# Side-chain replacements in a minibinder against a Streptomyces DUF3515 protein

The binder covers an exposed strand of the target, a DUF3515 domain-containing protein from Streptomyces, together with the adjoining sheet face and a loop leading into a helix.

Target sequence: MLMAAAGCSSSSDADTGAAVPSPSAKEAAACAALDKALPDSVAGQKRHDPTPDSPLTARWGNGDAEIVLRCGIPRPEEMSDPTLPGVGVEGVDWTVQQRAEGPRFITQYRDPYVELLTGKRYANDASVLQPFGAPIQQAIAKTV

Starting 73-residue minibinder: MIRPGDVIKIRIRLFQRDADGRLSALTFTEFENGRVLVEYESEADLSYEEVLEIFRRSPFLRNMPPPTEVRRR

This is the structural model for those sequences.
Amino acid sequence: MLMAAAGCSSSSDADTGAAVPSPSAKEAAACAALDKALPDSVAGQKRHDPTPDSPLTARWGNGDAEIVLRCGIPRPEEMSDPTLPGVGVEGVDWTVQQRAEGPRFITQYRDPYVELLTGKRYANDASVLQPFGAPIQQAIAKTV
Amino acid sequence: MIRPGDVIKIRIRLFQRDADGRLSALTFTEFENGRVLVEYESEADLSYEEVLEIFRRSPFLRNMPPPTEVRRR
Repeated sequence: MLMAAAGCSSSSDADTGAAVPSPSAKEAAACAALDKALPDSVAGQKRHDPTPDSPLTARWGNGDAEIVLRCGIPRPEEMSDPTLPGVGVEGVDWTVQQRAEGPRFITQYRDPYVELLTGKRYANDASVLQPFGAPIQQAIAKTV
Repeated sequence: MIRPGDVIKIRIRLFQRDADGRLSALTFTEFENGRVLVEYESEADLSYEEVLEIFRRSPFLRNMPPPTEVRRR
């Protein structure tokens, strides 16, 4: 009966913003700058903050049209594979992981890492990445 | 070739490195009039058919018309 994690945590599963990253202070400052530059709307979806409210997270839309940004995630293990294909839009390069819930995008060659969890609506739609290009270039430095 | 008066709808760069670290990068520019220009960076010339295979394999290009021009950078 020690599935306490499953029983204890169910109240926070409605909002993945419960997984707010814990970056260093320098990374958090870059993420705060990104947060200020993020658009009010993406792909026709209005921005609304996840719970808990944080400059490290942002959300647009709901359901299959939802887009969730996390800034300052730990380096993903996938970045150790140099052969992973990537997609670049508006000067920002991303690694893509397909999920049943929709594509996951993680920035490459930038520190801190920025993650987008996008809904099924965006499964074949790189245009969702366009509005993030300028804000990320402005706030998040390339590492190479 | 990008021409005066062209309006870009979307520009998507696909890239991958091989086991030796060699980069292959293709940039697909879709214009509002339906033209698709491919510009690529590679150690060798790519045939149109090789570009089409890359185009067909990418999920993010499924809504894009097929390439109409291919150019090496």

All structures and binding changes here come from computation, and none has been observed experimentally.

The binder's first strand pairs with the target's, R13 and F15 making backbone hydrogen bonds to target G88 and G86. From the binder's second helix, F60 rests against target V96, F105 and A126. Each mutant is built from and compared with the best sequence so far, the working design.

Mutant 1. The predicted effect of F15W/Q16R on binding is unfavorable. Tryptophan keeps the phenylalanine's contacts and adds target G88, but R16 loses the glutamine's hydrogen bond to the target T83 backbone and only grazes P85. The larger ring apparently cannot make up for that.

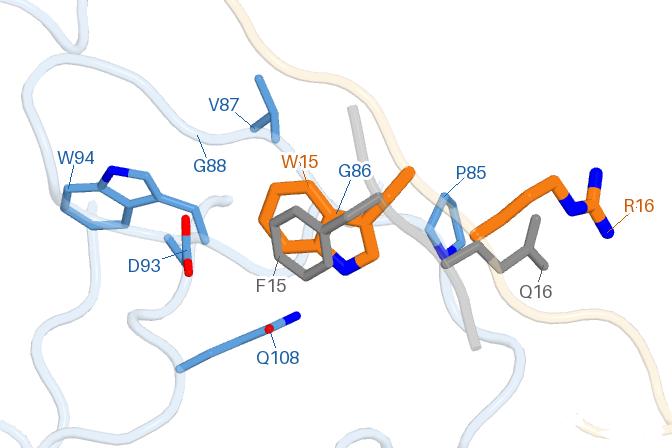
F15W/Q16R near target P85 to G88, D93 and Q108, with old side chains gray, new ones orange and target residues blue. The close-ups each come from a single predicted structure, whose polar contacts are dashed; a bond that most other predictions lack is treated as absent in the text.

Mutant 2. Relative to the working design, R13Q/F15L is predicted to make a far poorer binder. No reliable pose emerges, so new contacts cannot be read. Removing both the charge that pairs with target D93 and the ring that covers V87 and Q108 is a plausible cause.

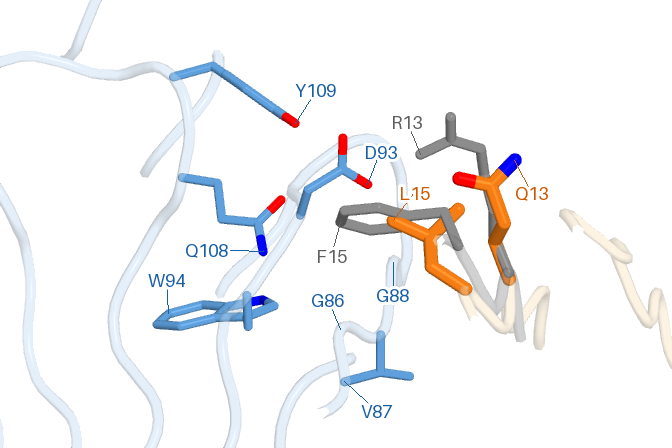
R13Q/F15L beside target G86 to G88, D93 and Q108.

Mutant 3. The I12V/P59T replacements enhance predicted affinity. V12 keeps target A126 and adds V89. In the second helix, proline hardly reaches the target, whereas threonine hydrogen-bonds to N124 and the A123 backbone. A hydroxyl probably suits this polar loop, though either replacement could contribute. This becomes the working design.

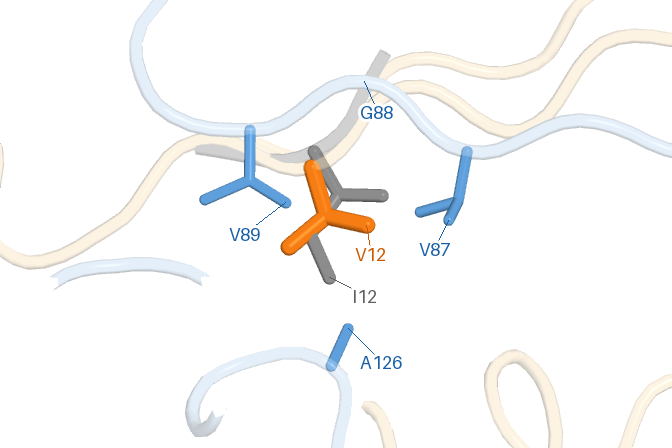
I12V among target V87, G88, V89 and A126.

Mutant 4. According to the model, Q16M/R17K sharply decreases binding. Methionine still lies against target P85 but has no amide to bond with T83, and binder L14 loses target V87. Position 17 is marginal with either side chain, so suspicion falls mainly on Q16M.

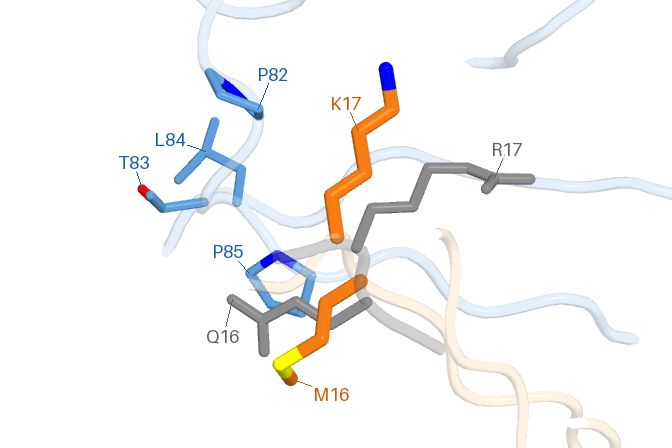
Q16M/R17K alongside target P82 to P85.

Mutant 5. The bottom line on Q16K/T59P is poorer predicted binding. Lysine only brushes target T83 to P85, and proline gives up the threonine's bonds to target A123 and N124. The binder thus sheds hydrogen bonds to two separate loops, which likely explains the decline.

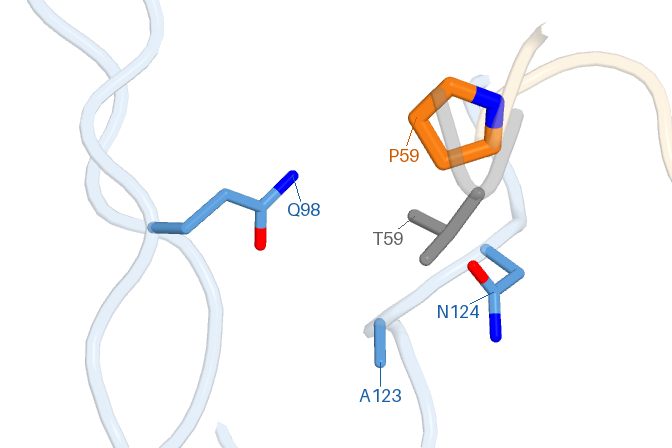
T59P facing target Q98, A123 and N124.

Mutant 6. R13W/F15K appears detrimental to modelled binding. The strand slips by two residues: W13 takes over the former F15 site at target G86, V87 and D93, while binder R11 pairs with G88. K15 is left skimming target P82, and binder K9 and I10 leave the target helix. The shift suggests that this site attracts an aromatic ring.

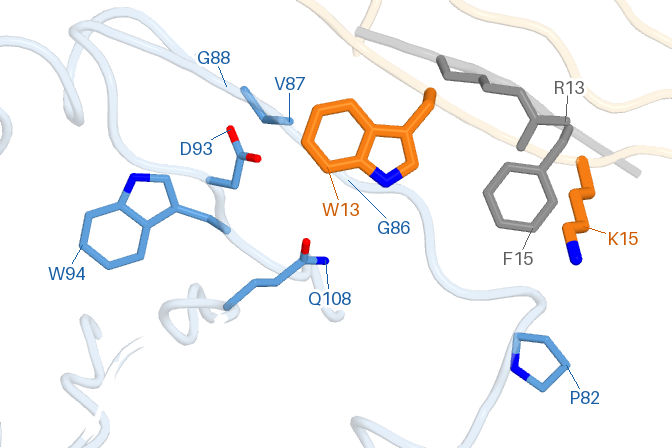
R13W/F15K near target P82, G86 to G88 and D93, with the old binder laid onto the new pose.

Mutant 7. The computed effect of Q16M/T59S on binding is strongly unfavorable. M16 makes no lasting contact, and serine bonds to target Q98 instead of A123 and N124. Binder F60 gains target Q98, but L14 and F15 lose target V87 and Q108, respectively, suggesting a looser strand.

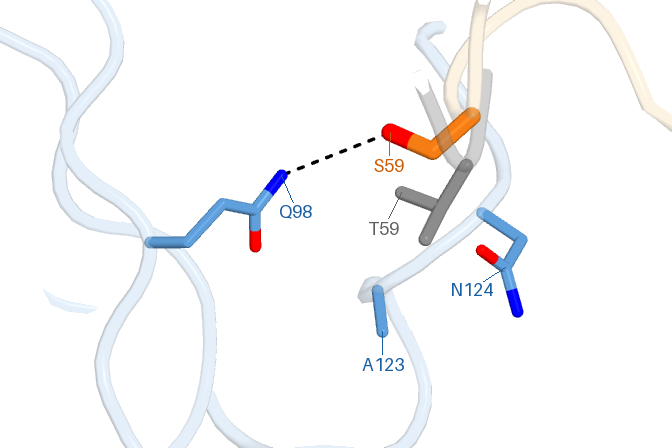
T59S with target Q98, A123 and N124.

Mutant 8. Compared with the working design, V12A/Q16R is expected to bind much more weakly. Alanine seems too short to pack against target V89 and A126 as valine does. Arginine keeps the bond to target T83 this time, but loses the packing against P85.

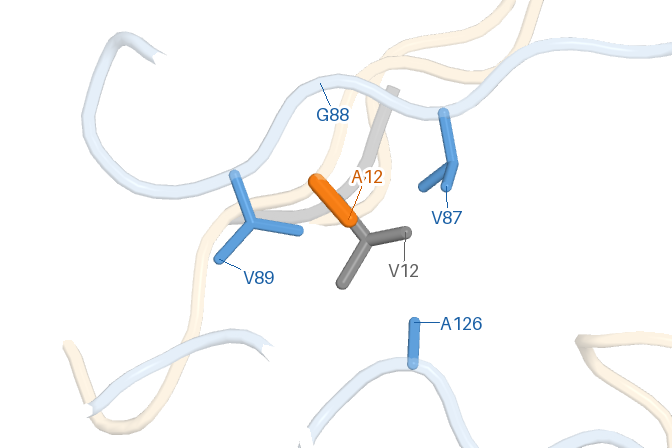
V12A opposite target V87 to V89 and A126.

Mutant 9. The Q16I/F60R replacements greatly reduce predicted affinity. The binder cannot be placed with confidence, so any explanation rests on chemistry. Isoleucine's side chain cannot hydrogen-bond to target T83, and arginine would bring a charge onto the hydrophobic target residues V96 and F105.

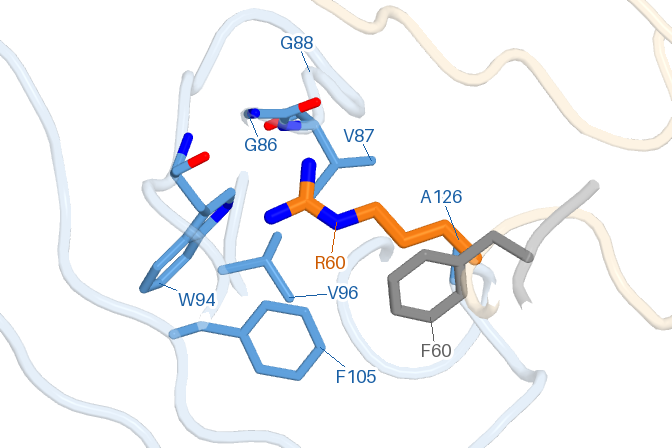
F60R near target V96, F105 and A126, with the mutant laid onto the earlier design's pose.

Mutant 10. In the model, R17Y/F60W markedly decreases binding. Y17, like arginine, scarcely meets the target. W60 retains target V96 and F105, adds V87, Q98 and P103, and trades packing on D125 and A126 for a backbone bond to A126. These broader contacts do not explain the loss.

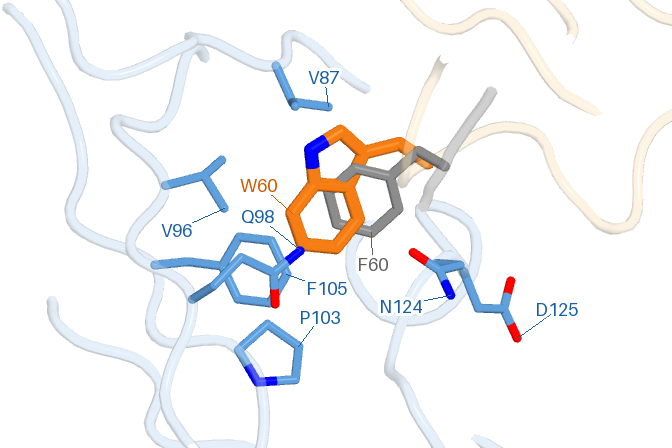
F60W amid target V87, V96, Q98, P103 and F105.

Mutant 11. For Q16E/T59P, the upshot is far poorer predicted binding. Glutamate, lacking glutamine's hydrogen-bond donor, lets go of target T83 and P85, while proline again forfeits the bonds to target A123 and N124. Binder V12 and F15 also lose target V89 and Q108, respectively.

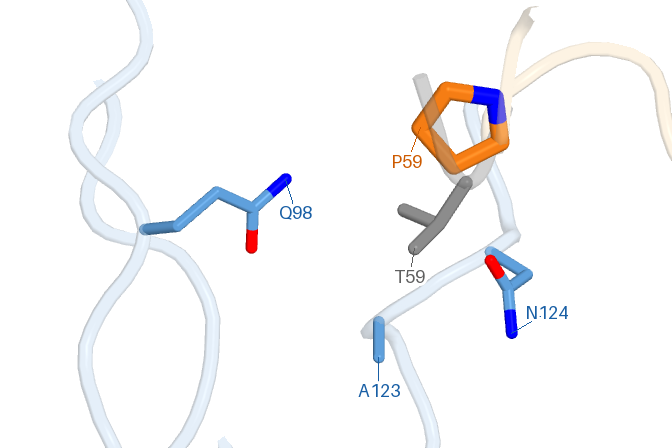
T59P beside target Q98, A123 and N124.

Mutant 12. V12I/N63S appears beneficial to modelled binding. Isoleucine touches target V89 and A126 just as valine does, and serine keeps asparagine's packing on target N124 and its bond to that backbone. Unchanged partners leave the gain unexplained, although a subtly closer fit is possible. Both replacements enter the working design.

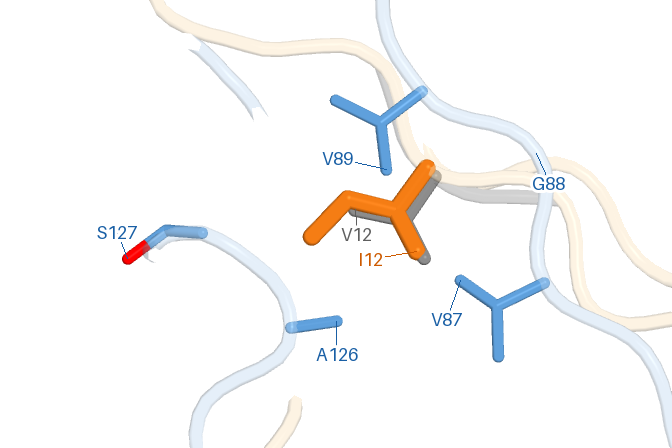
V12I next to target V89, A126 and S127.

Mutant 13. The predicted effect of I10M/S63N on binding is about nil. Methionine loses isoleucine's packing on target S127 and Q130, but binder I12 picks up S127 and R17 settles against target P82, perhaps in compensation. N63 holds target N124 as serine does. The working design stays unchanged.

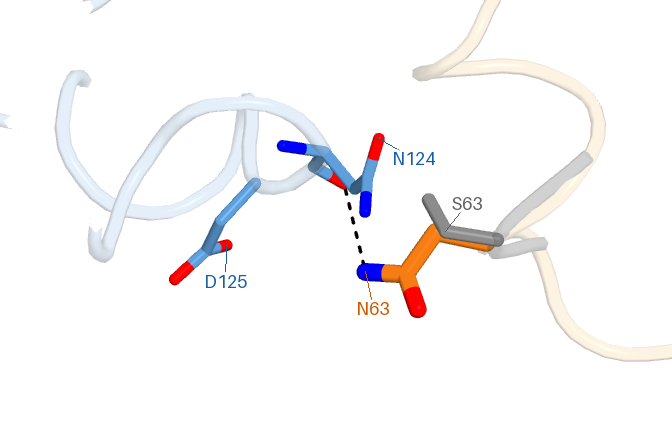
S63N by target N124 and D125.

Mutant 14. Against the working design, R13K/F15N gives a far weaker binder in the model. Lysine keeps the pairing with target G88 and adds a salt bridge to D93, but asparagine loses the ring's packing and the backbone bond to G86. Binder L14, Q16 and T59 also lose contacts. Evidently neither the salt bridge nor new contacts from binder F60 can compensate.

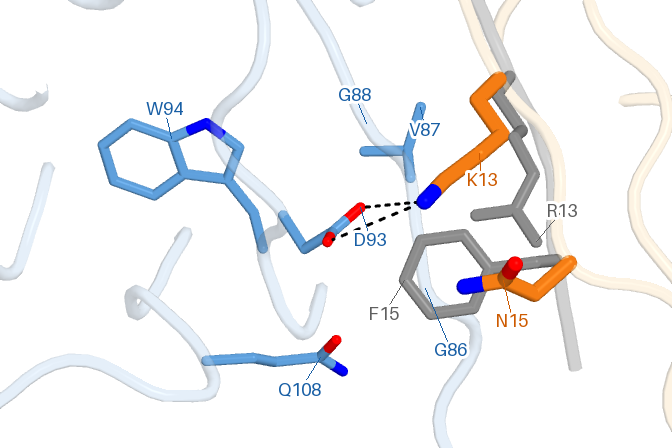
R13K/F15N over target G86 to G88, D93 and Q108.

Mutant 15. The R13N/L14V replacements strongly reduce computed affinity. N13 still pairs with target G88, but valine loses leucine's contact with V87, and neighboring binder F15 comes off target V87, D93 and Q108. Lost strand packing seems to outweigh new backbone bonds from binder F60 and L61.

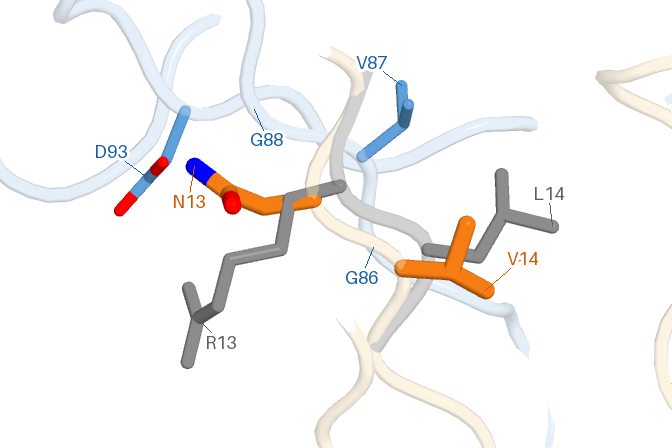
R13N/L14V against target G86 to G88 and D93.

Mutant 16. According to the model, R13N/A19G greatly decreases binding. Pairing with target G88 survives, and glycine loses only a glancing contact with T83. Binder F60 and L61 again gain backbone bonds, but I12, L14 and T59 lose target A126, V87 and A123, respectively. The damage may therefore be indirect.

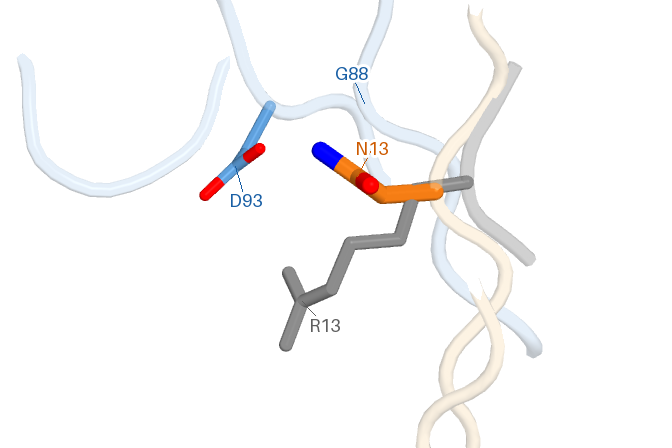
R13N with target G88 and D93.

Mutant 17. The verdict on D18E/S63N is much poorer predicted binding. E18 loses a faint contact with target T83, and N63 bonds to target D125 instead of N124. Binder T59 and F60 also come off N124, though some contacts form elsewhere. Since S63N is tolerated in mutant 13, D18E or the combination may be responsible.

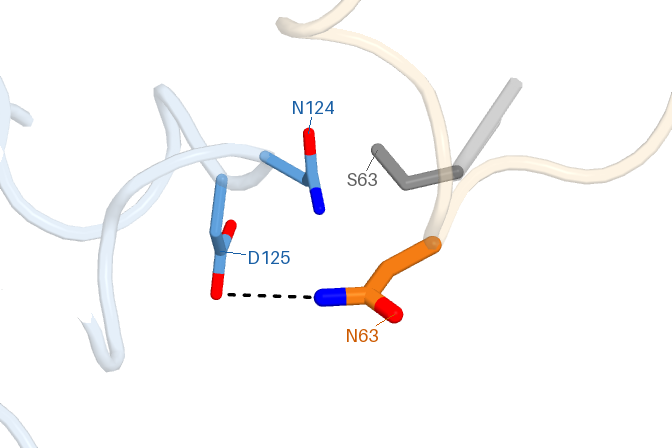
S63N near target N124 and D125, with the old binder laid onto the new pose.

The best design overall is mutant 12, which has a confidently modelled interface and is predicted to bind far better than the start. With position 12 back to isoleucine, its net change is P59T/N63S.

Final sequence: MIRPGDVIKIRIRLFQRDADGRLSALTFTEFENGRVLVEYESEADLSYEEVLEIFRRSTFLRSMPPPTEVRRR

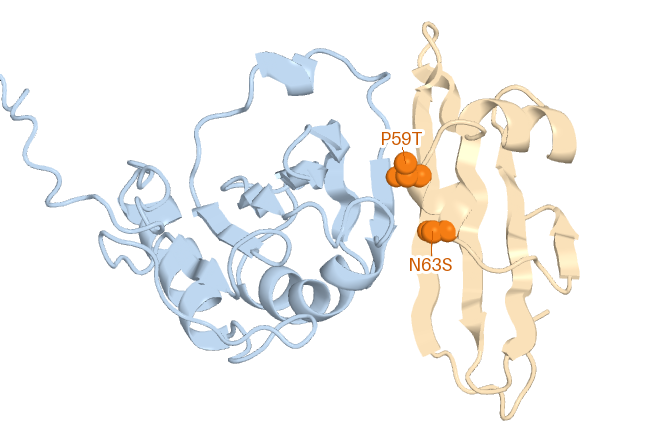
The whole final complex, target pale blue and binder pale orange, with the side chains changed by P59T/N63S as orange spheres.

Because replacements come in pairs, preferences at single positions remain inferences. The predictions favor a binder strand paired with target G86 and G88, with hydrophobic I12 and L14 covering target V89, A126 and V87. They favor arginine at 13, phenylalanine at 15 and a glutamine at 16 whose amide can reach the target T83 backbone; every mutant altering any of these three fares worse. Binder position 10 seems more forgiving.

On the binder's helix, the predictions favor phenylalanine at 60 over target V96 and F105, flanked by small hydrogen-bonding side chains, T59 and S63, for target Q98, A123 and N124. They argue against proline at 59, charge or extra bulk at 60, and trimming the strand's side chains to alanine at 12 or valine at 14.